The target is a TfoX N-terminal domain-containing protein from Bacteroidota.

Target sequence: MSYNQRLADRVRELLEDRDDVTEKAMFSGICFMVDEKMCICVTSTGLLCRVGASKAEEKLENTNCRQMINNGRTMKDFVYVDDTDVEKQQELRYWLSLCLEFNPLAKSSKKKK

Starting minibinder sequence: QDIMDMSDKELYRLFLANEGLREAFENSKTPEEFGEKISKEIEKMGLSQDSFVRYFLFLEEMHKAKLAAEAANQ

In silico complex, binder last:
């Protein structure tokens, strides 16, 4: 069984008080959209967190997170976090808080034209 | 059609139509090698940030499943 389902449920619970969250299913995972912008994704092995380039650079220096491979400029906002590094809800809440802090600054790809 | 609006089935069809992605999928032996190759191919498509990440994650998860299946058959 995939751990991504339990992790996705935990993320969903932390977002349940919001009315601007939608989910995009993907193979073996799910992407949580906040304000129609990608915010945090659950994969088969953990999270892909959209924290912005400045925060991503900081976290890459002082935590176990990893840069998204061979990223162009747009992928610099994202870091991978292993599910074992967010086993406690407080750890997950922290990473989600970083994503939510950045989300208002993120560029939406859903606007037509 | 926007990648963000595509189902996994539609993304799979898009994958099958791309020779570079198919070659990367068939020939990469590690997730790191695959990620590097597909990011280069996806970059050529000129996608938005969200669409790039959506498609990249779809392909990455598919390749992980392939590698897991190959390991189970040994």
């Amino acid at each position: 069984m995939s751990y991504n389902q339990r992790l996705a449920d935990r993320v969903r619970e932390l977002l349940e008080d919001r009315d601007d969250v939608t989910e995009k299913a993907m193979f073996s995972g799910i992407c949580f959209m906040v304000d129609e912008k990608m915010c945090i994704c659950v994969t088969s092995t953990g999270l892909l967190c959209r924290v912005g380039a400045s925060k991503a650079e900081e976290k890459l220096e002082n935590t176990n997170c990893r840069q998204m491979i061979n990223n162009g400029r747009t992928m610099k906002d994202f870091v991978y976090v292993d599910d074992t590094d967010v086993e406690k809800q407080q750890e997950l809440r922290y990473w989600l808080s970083l994503c939510l802090e950045f989300n208002p600054l993120a560029k939406s790809s859903k606007k037509k034209k | 059609q926007d990648i963000m609006d595509m189902s996994d089935k539609e993304l799979y069809r898009l994958f099958l139509a791309n020779e570079g992605l198919r070659e990367a999928f068939e020939n990469s032996k590690t997730p790191e090698e695959f990620g590097e190759k597909i990011s280069k191919e996806i970059e050529k498509m000129g996608l938005s940030q969200d669409s790039f990440v959506r498609y990249f994650l779809f392909l990455e998860e598919m390749h992980k499943a392939k590698l897991a299946a190959e390991a189970a058959n040994q």

All structures and effects on binding described here are computed predictions, not experimental measurements.

The first mutant changes binder glutamate 36 to methionine in helix 3 and leucine 57 to asparagine in helix 4. Relative to the starting design, which is the initial reference, modelled binding moves sharply downward. Glu36 only grazes the target, whereas Leu57 rests among target Met26, Cys41, Leu48 and Tyr80. The mutant cannot be placed reliably. A polar amide probably suits this hydrophobic patch poorly, although the two replacements are not tested separately.

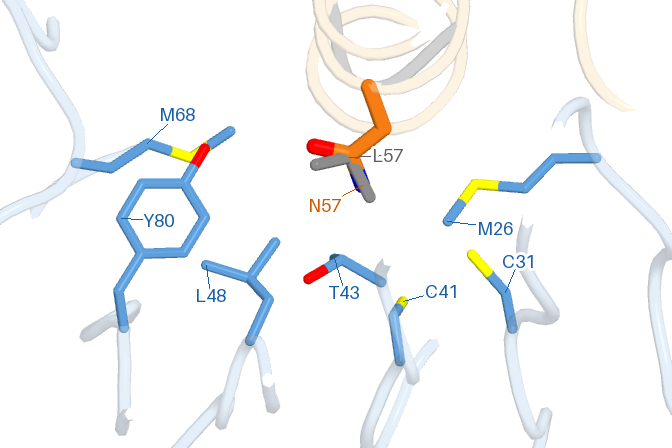
Leucine 57 to asparagine, overlaid on the reference pose, with the old side chain gray, the new one orange and target residues, including Met26, Cys41, Leu48 and Tyr80, blue. Here and below, any dashes link polar atoms that lie close in one sampled model; the text follows the consensus of the predictions, so the two can differ.

Changing binder lysine 40 to histidine, glutamine 49 to tryptophan and lysine 64 to asparagine is predicted to weaken affinity greatly. Neither lysine engages the target much, but Gln49, in helix 4, hydrogen-bonds to target Arg50 and the Thr74 backbone. Trp49 loses these bonds and lies against target Met75 and Phe78. The missing polar interactions may account for part of the decline.

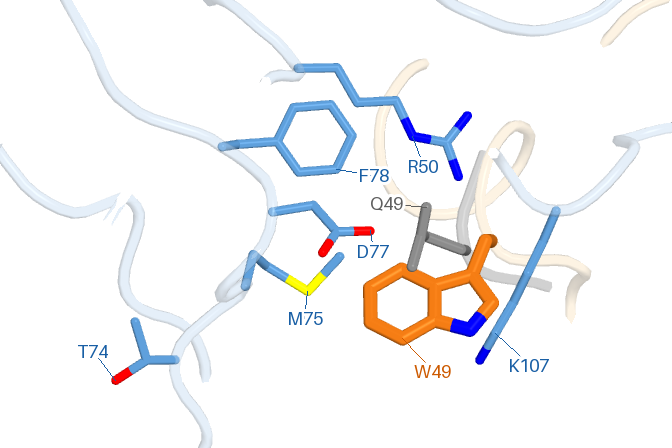
Glutamine 49 to tryptophan, with target Arg50, Thr74, Met75 and Phe78.

For arginine 54 to valine, in binder helix 4, the prediction suggests no real difference, and the reference stands. Val54 trades a hydrogen bond to the target Ala25 backbone for packing against Lys24 and Met26, while binder Leu57 loses touch with target Met26. The gains and losses appear to cancel.

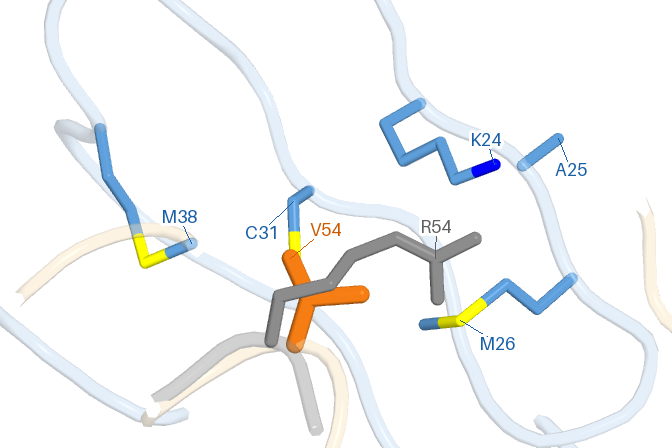
Arginine 54 to valine, with target Lys24, Ala25 and Met26.

After binder glutamate 36 to leucine and phenylalanine 52 to leucine, computed binding falls far below the reference. Phe52, in helix 4, originally meets target Met75. In the mutant, Leu52 meets target Phe27 and Leu36 meets target Ala25, both on another part of the site. This suggests that the binder has shifted as a whole, an effect that cannot be assigned to either replacement alone.

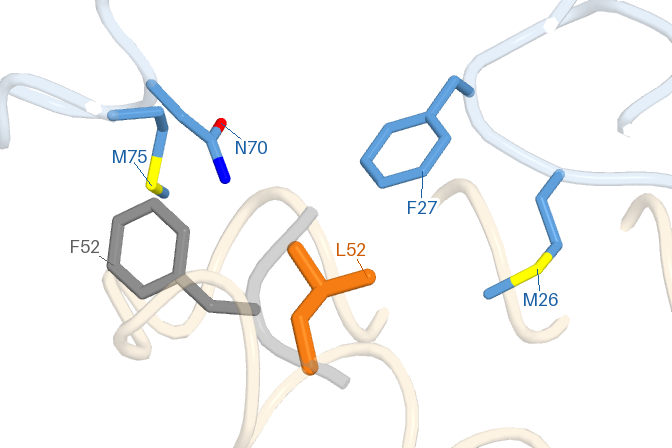
Phenylalanine 52 to leucine, with target Met26, Phe27, Asn70 and Met75.

Lysine 40 to serine, in binder helix 3, leaves predicted affinity about as it is and is not retained. Lys40 has no stable partner and Ser40 only brushes target Asn71, consistent with a peripheral position.

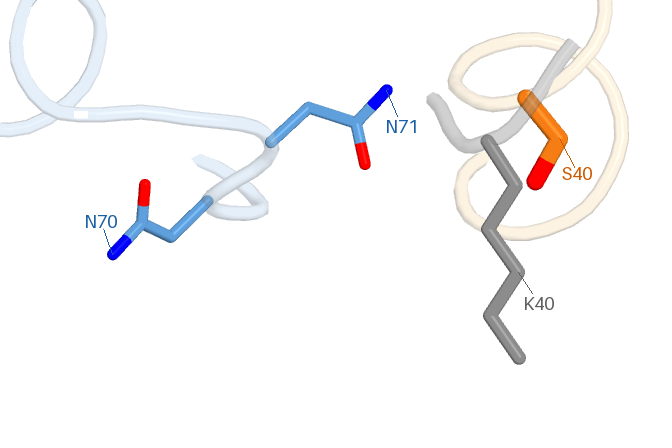
Lysine 40 to serine, with target Asn70 and Asn71.

For aspartate 2 to serine in the binder's N-terminal loop, together with glutamate 36 to serine, the expected result is a gain in affinity. Asp2 skims target Ser109, while Ser2 has no lasting contact. Ser36 stays marginally in touch with target Ile69 but no longer with Asn70. These contacts do not explain the improvement. Both serines are carried into the new reference.

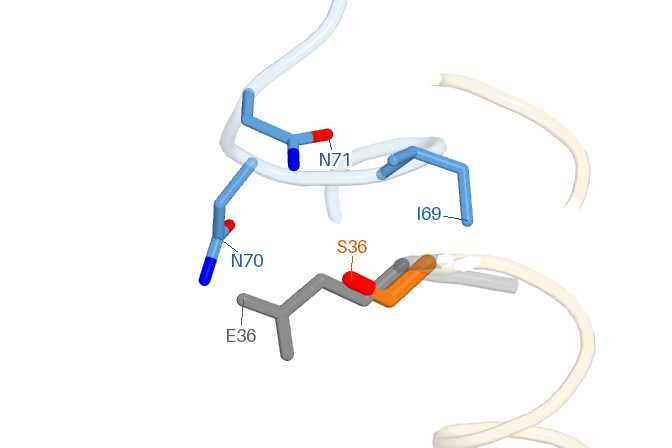
Glutamate 36 to serine, with target Ile69, Asn70 and Asn71.

With serine 39 to alanine, in binder helix 3, modelled binding moves neither up nor down appreciably, so Ser39 stays. Alanine settles against target Asn71, which serine only lightly touches, but so small a contact seems to add little.

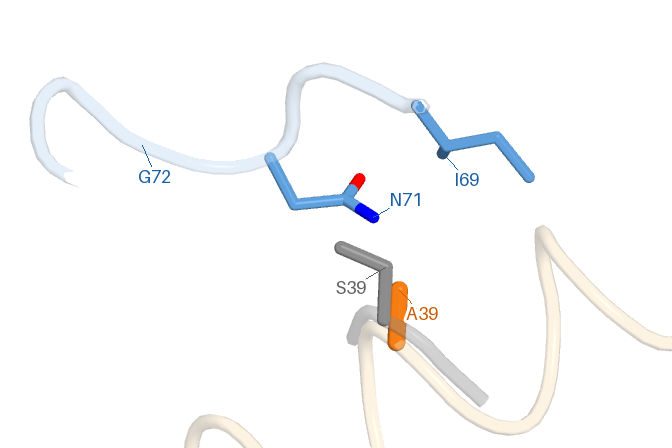
Serine 39 to alanine, with target Ile69, Asn71 and Gly72.

Combining phenylalanine 56 to glycine with phenylalanine 58 to isoleucine, both in binder helix 4, severely weakens predicted affinity. In the reference, Phe56 covers target Met68 and Ile69, and Phe58 covers target Met26 and Phe27. No dependable bound arrangement emerges for the mutant. Removing both rings plausibly costs much hydrophobic packing, and glycine may also destabilize the helix.

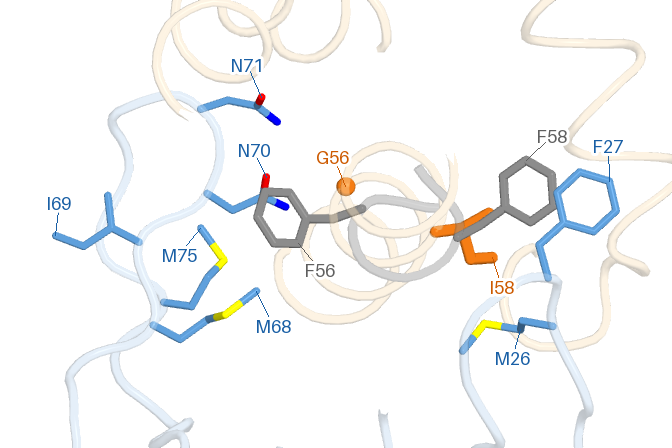
Phenylalanine 56 to glycine and phenylalanine 58 to isoleucine, with target Met26, Phe27, Met68 and Ile69.

For binder phenylalanine 58 to methionine alone, the calculation points to a large loss in affinity. Met58 still reaches target Phe27 but not Met26, and nearby binder Glu61 loses hydrogen bonds to target Ser28 and the Ser44 backbone. Hydrophobicity alone thus seems insufficient: a rigid, flat ring may both span this surface and keep neighbouring contacts aligned.

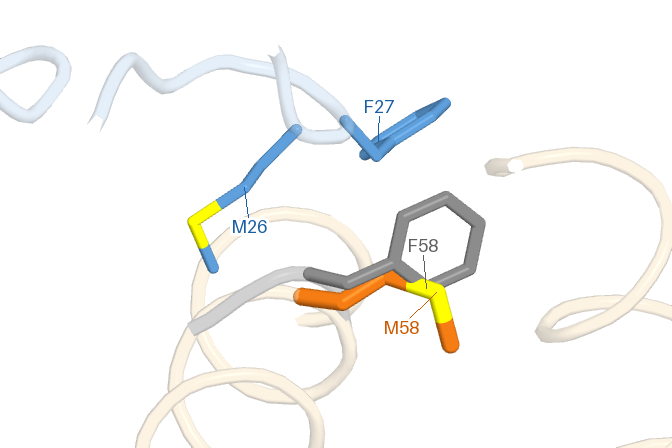
Phenylalanine 58 to methionine, with target Met26 and Phe27.

The next mutant combines binder serine 39 to leucine, leucine 57 to alanine and glutamate 61 to aspartate. According to the model, binding drops steeply from the reference. The complex is too uncertain for new contacts to be read. Alanine probably underfills the hydrophobic site of Leu57, and aspartate may be too short for the hydrogen bonds that Glu61 makes from helix 4 to target Ser28 and Ser44. The share of each replacement is unresolved.

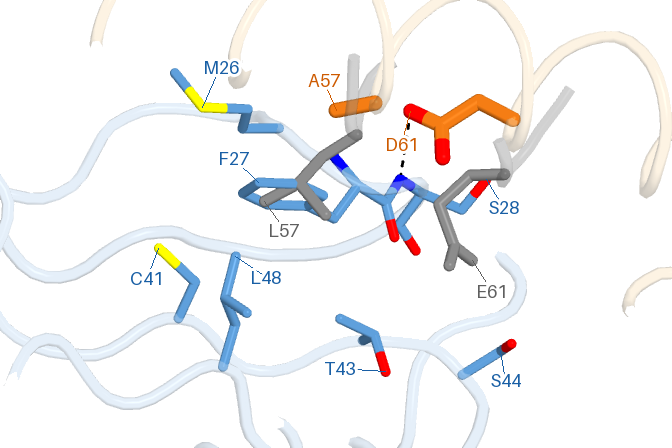
Leucine 57 to alanine and glutamate 61 to aspartate, with target Ser28, Cys41, Ser44 and Leu48.

Changing binder arginine 54 to phenylalanine improves predicted affinity, and this mutant becomes the reference. Arg54 touches target Lys24 and hydrogen-bonds to the Ala25 backbone. The ring gives up that bond but spreads over target Lys24, Ala25, Met26 and Cys31, while binder Asp5 gains a salt bridge to target Lys24. Since valine here made little difference in the starting design, the benefit probably requires a nonpolar side chain large enough to fill the patch.

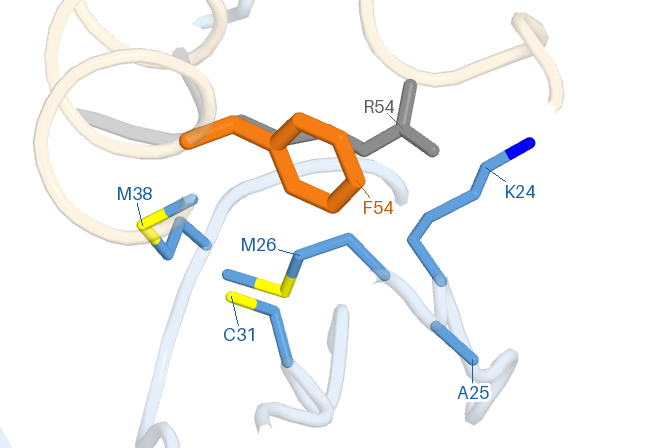
Arginine 54 to phenylalanine, with target Lys24, Ala25, Met26, Cys31 and Met38.

For binder leucine 11 to arginine, proline 31 to valine and glutamine 49 to glutamate, the prediction indicates a gain in affinity. Glu49 forms a salt bridge with target Arg50, where glutamine offered a neutral hydrogen bond, and also contacts target Lys107, so a negative charge appears to suit this basic region. In helix 1, Leu11 scarcely reaches target Met26, whereas Arg11 hydrogen-bonds to the target Ala25 backbone. Position 31, in helix 3, has no persistent contact before or after. No replacement is isolated, and all three pass into the new reference.

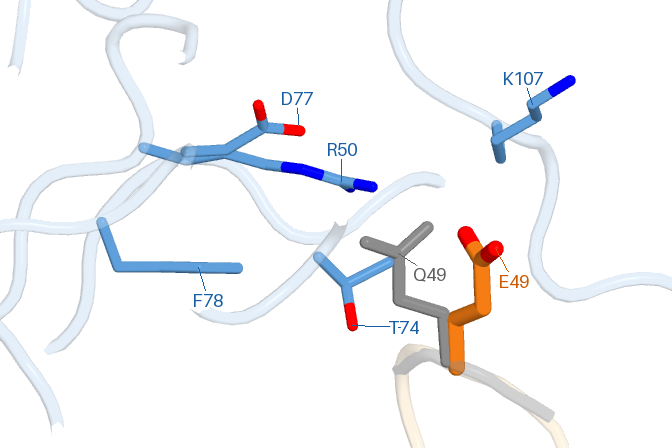
Glutamine 49 to glutamate, with target Arg50, Thr74 and Lys107.

After glutamate 32 to glutamine, in binder helix 3, computed binding stays roughly level with the reference, which is kept. Either side chain merely grazes target Ile69, so the charge seems unimportant. A hydrogen bond between binder Ser39 and target Asn71 disappears without evident cost.

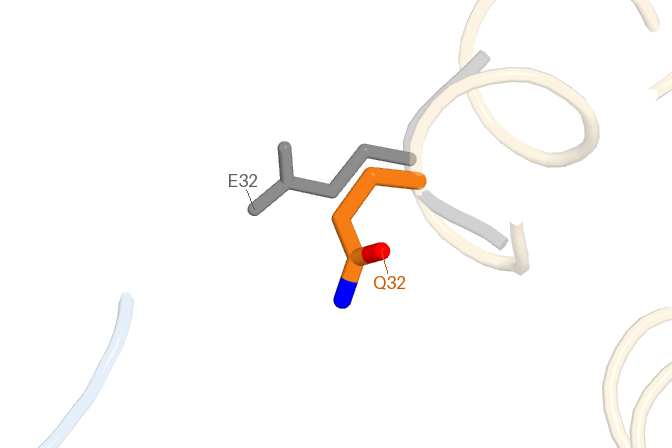
Glutamate 32 to glutamine, with no target residue near enough to be drawn.

Together, aspartate 50 to tryptophan, phenylalanine 56 to leucine and glutamate 60 to alanine, all in binder helix 4, are expected to weaken affinity greatly. Trp50 retains packing against target Met33 and Met38 but lacks the aspartate's salt bridge to target Arg50 and its hydrogen bond to the Met38 backbone. Leu56 no longer reaches target Met68, and Ala60 touches target Ile69 in place of the glutamate's hydrogen bond to Tyr80. Any of these losses could contribute.

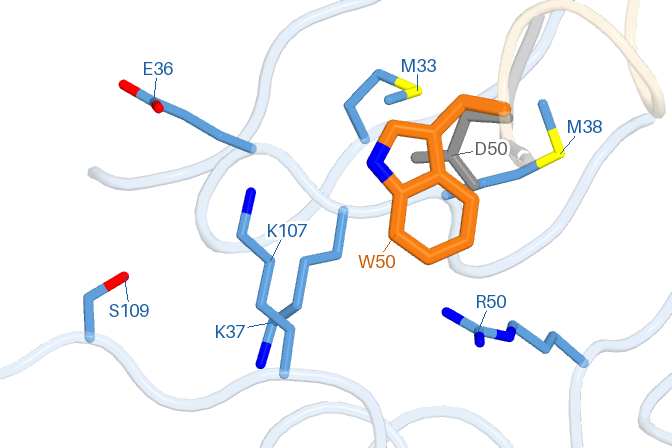
Aspartate 50 to tryptophan, with target Met33, Lys37, Met38 and Arg50.

For binder glutamate 32 to phenylalanine, the model suggests no real change in affinity, and Glu32 is retained. The ring makes fuller contact with target Ile69, but, as with glutamine, the side chain at this edge position appears to matter little.

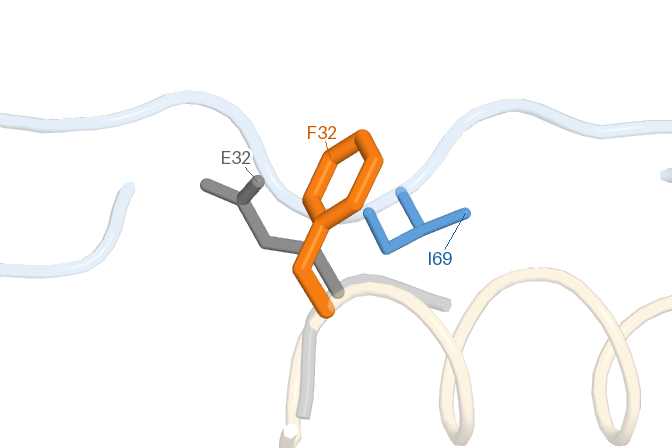
Glutamate 32 to phenylalanine, with target Ile69.

With aspartate 8 to phenylalanine, in binder helix 1, predicted binding moves far below the reference. Asp8 lies against target Met26 and Phe27 and hydrogen-bonds to the Phe27 backbone, whereas Phe8 keeps only the packing against Phe27. A small hydrogen-bond acceptor probably suits this target loop better than a bulky ring, although contacts also shift elsewhere.

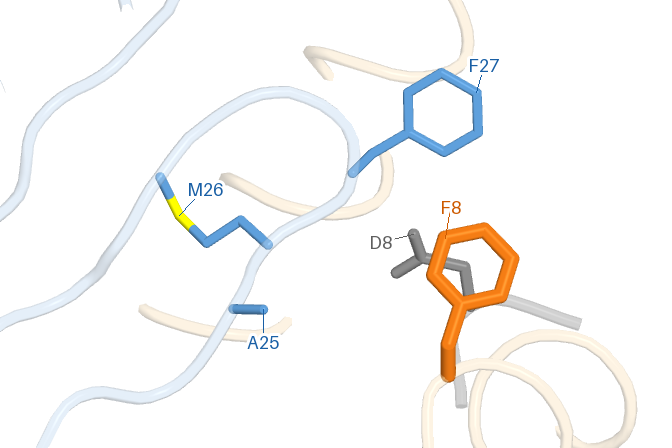
Aspartate 8 to phenylalanine, with target Ala25, Met26 and Phe27.

The best design overall carries aspartate 2 to serine, leucine 11 to arginine, proline 31 to valine, glutamate 36 to serine, glutamine 49 to glutamate and arginine 54 to phenylalanine. It is predicted to bind far better than the starting design, through a confidently modelled interface.

Final sequence: QSIMDMSDKERYRLFLANEGLREAFENSKTVEEFGSKISKEIEKMGLSEDSFVFYFLFLEEMHKAKLAAEAANQ

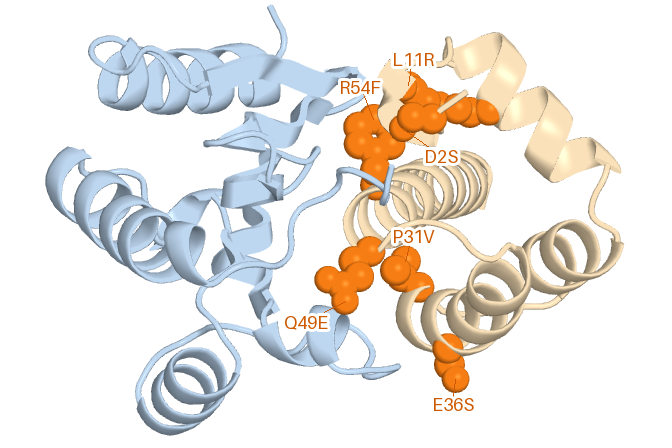
The final complex, with the target pale blue, the binder pale orange and side chains that differ from the start as orange spheres.

The predictions favor a binder that presents a hydrophobic face, here on helix 4, to this methionine-rich site. Binder Leu57 sits against target Cys41, Leu48 and Tyr80, with aromatic rings preferred at position 54, over target Met26 and Cys31, and at position 58, over target Met26 and Phe27. Binder Phe52, Val53 and Phe56 extend the face across target Met38, Met68 and Met75.

Around this core, the favored designs supply matched polar partners: acidic side chains at positions 49 and 50 for target Arg50, Glu60 for target Tyr80, Glu61 for target Ser28 and Ser44, and Asp8 and Arg11 for the target backbone at Phe27 and Ala25, respectively. The evidence is most direct at binder positions 8, 54 and 58, where replacements are tested singly, while single replacements at 32, 39 and 40 change little. The predictions disfavor mutants that shrink the core side chains or make them polar, exchange the ring at 58 for a flexible chain, or put bulky aromatics in place of the polar residues at 8, 49 and 50.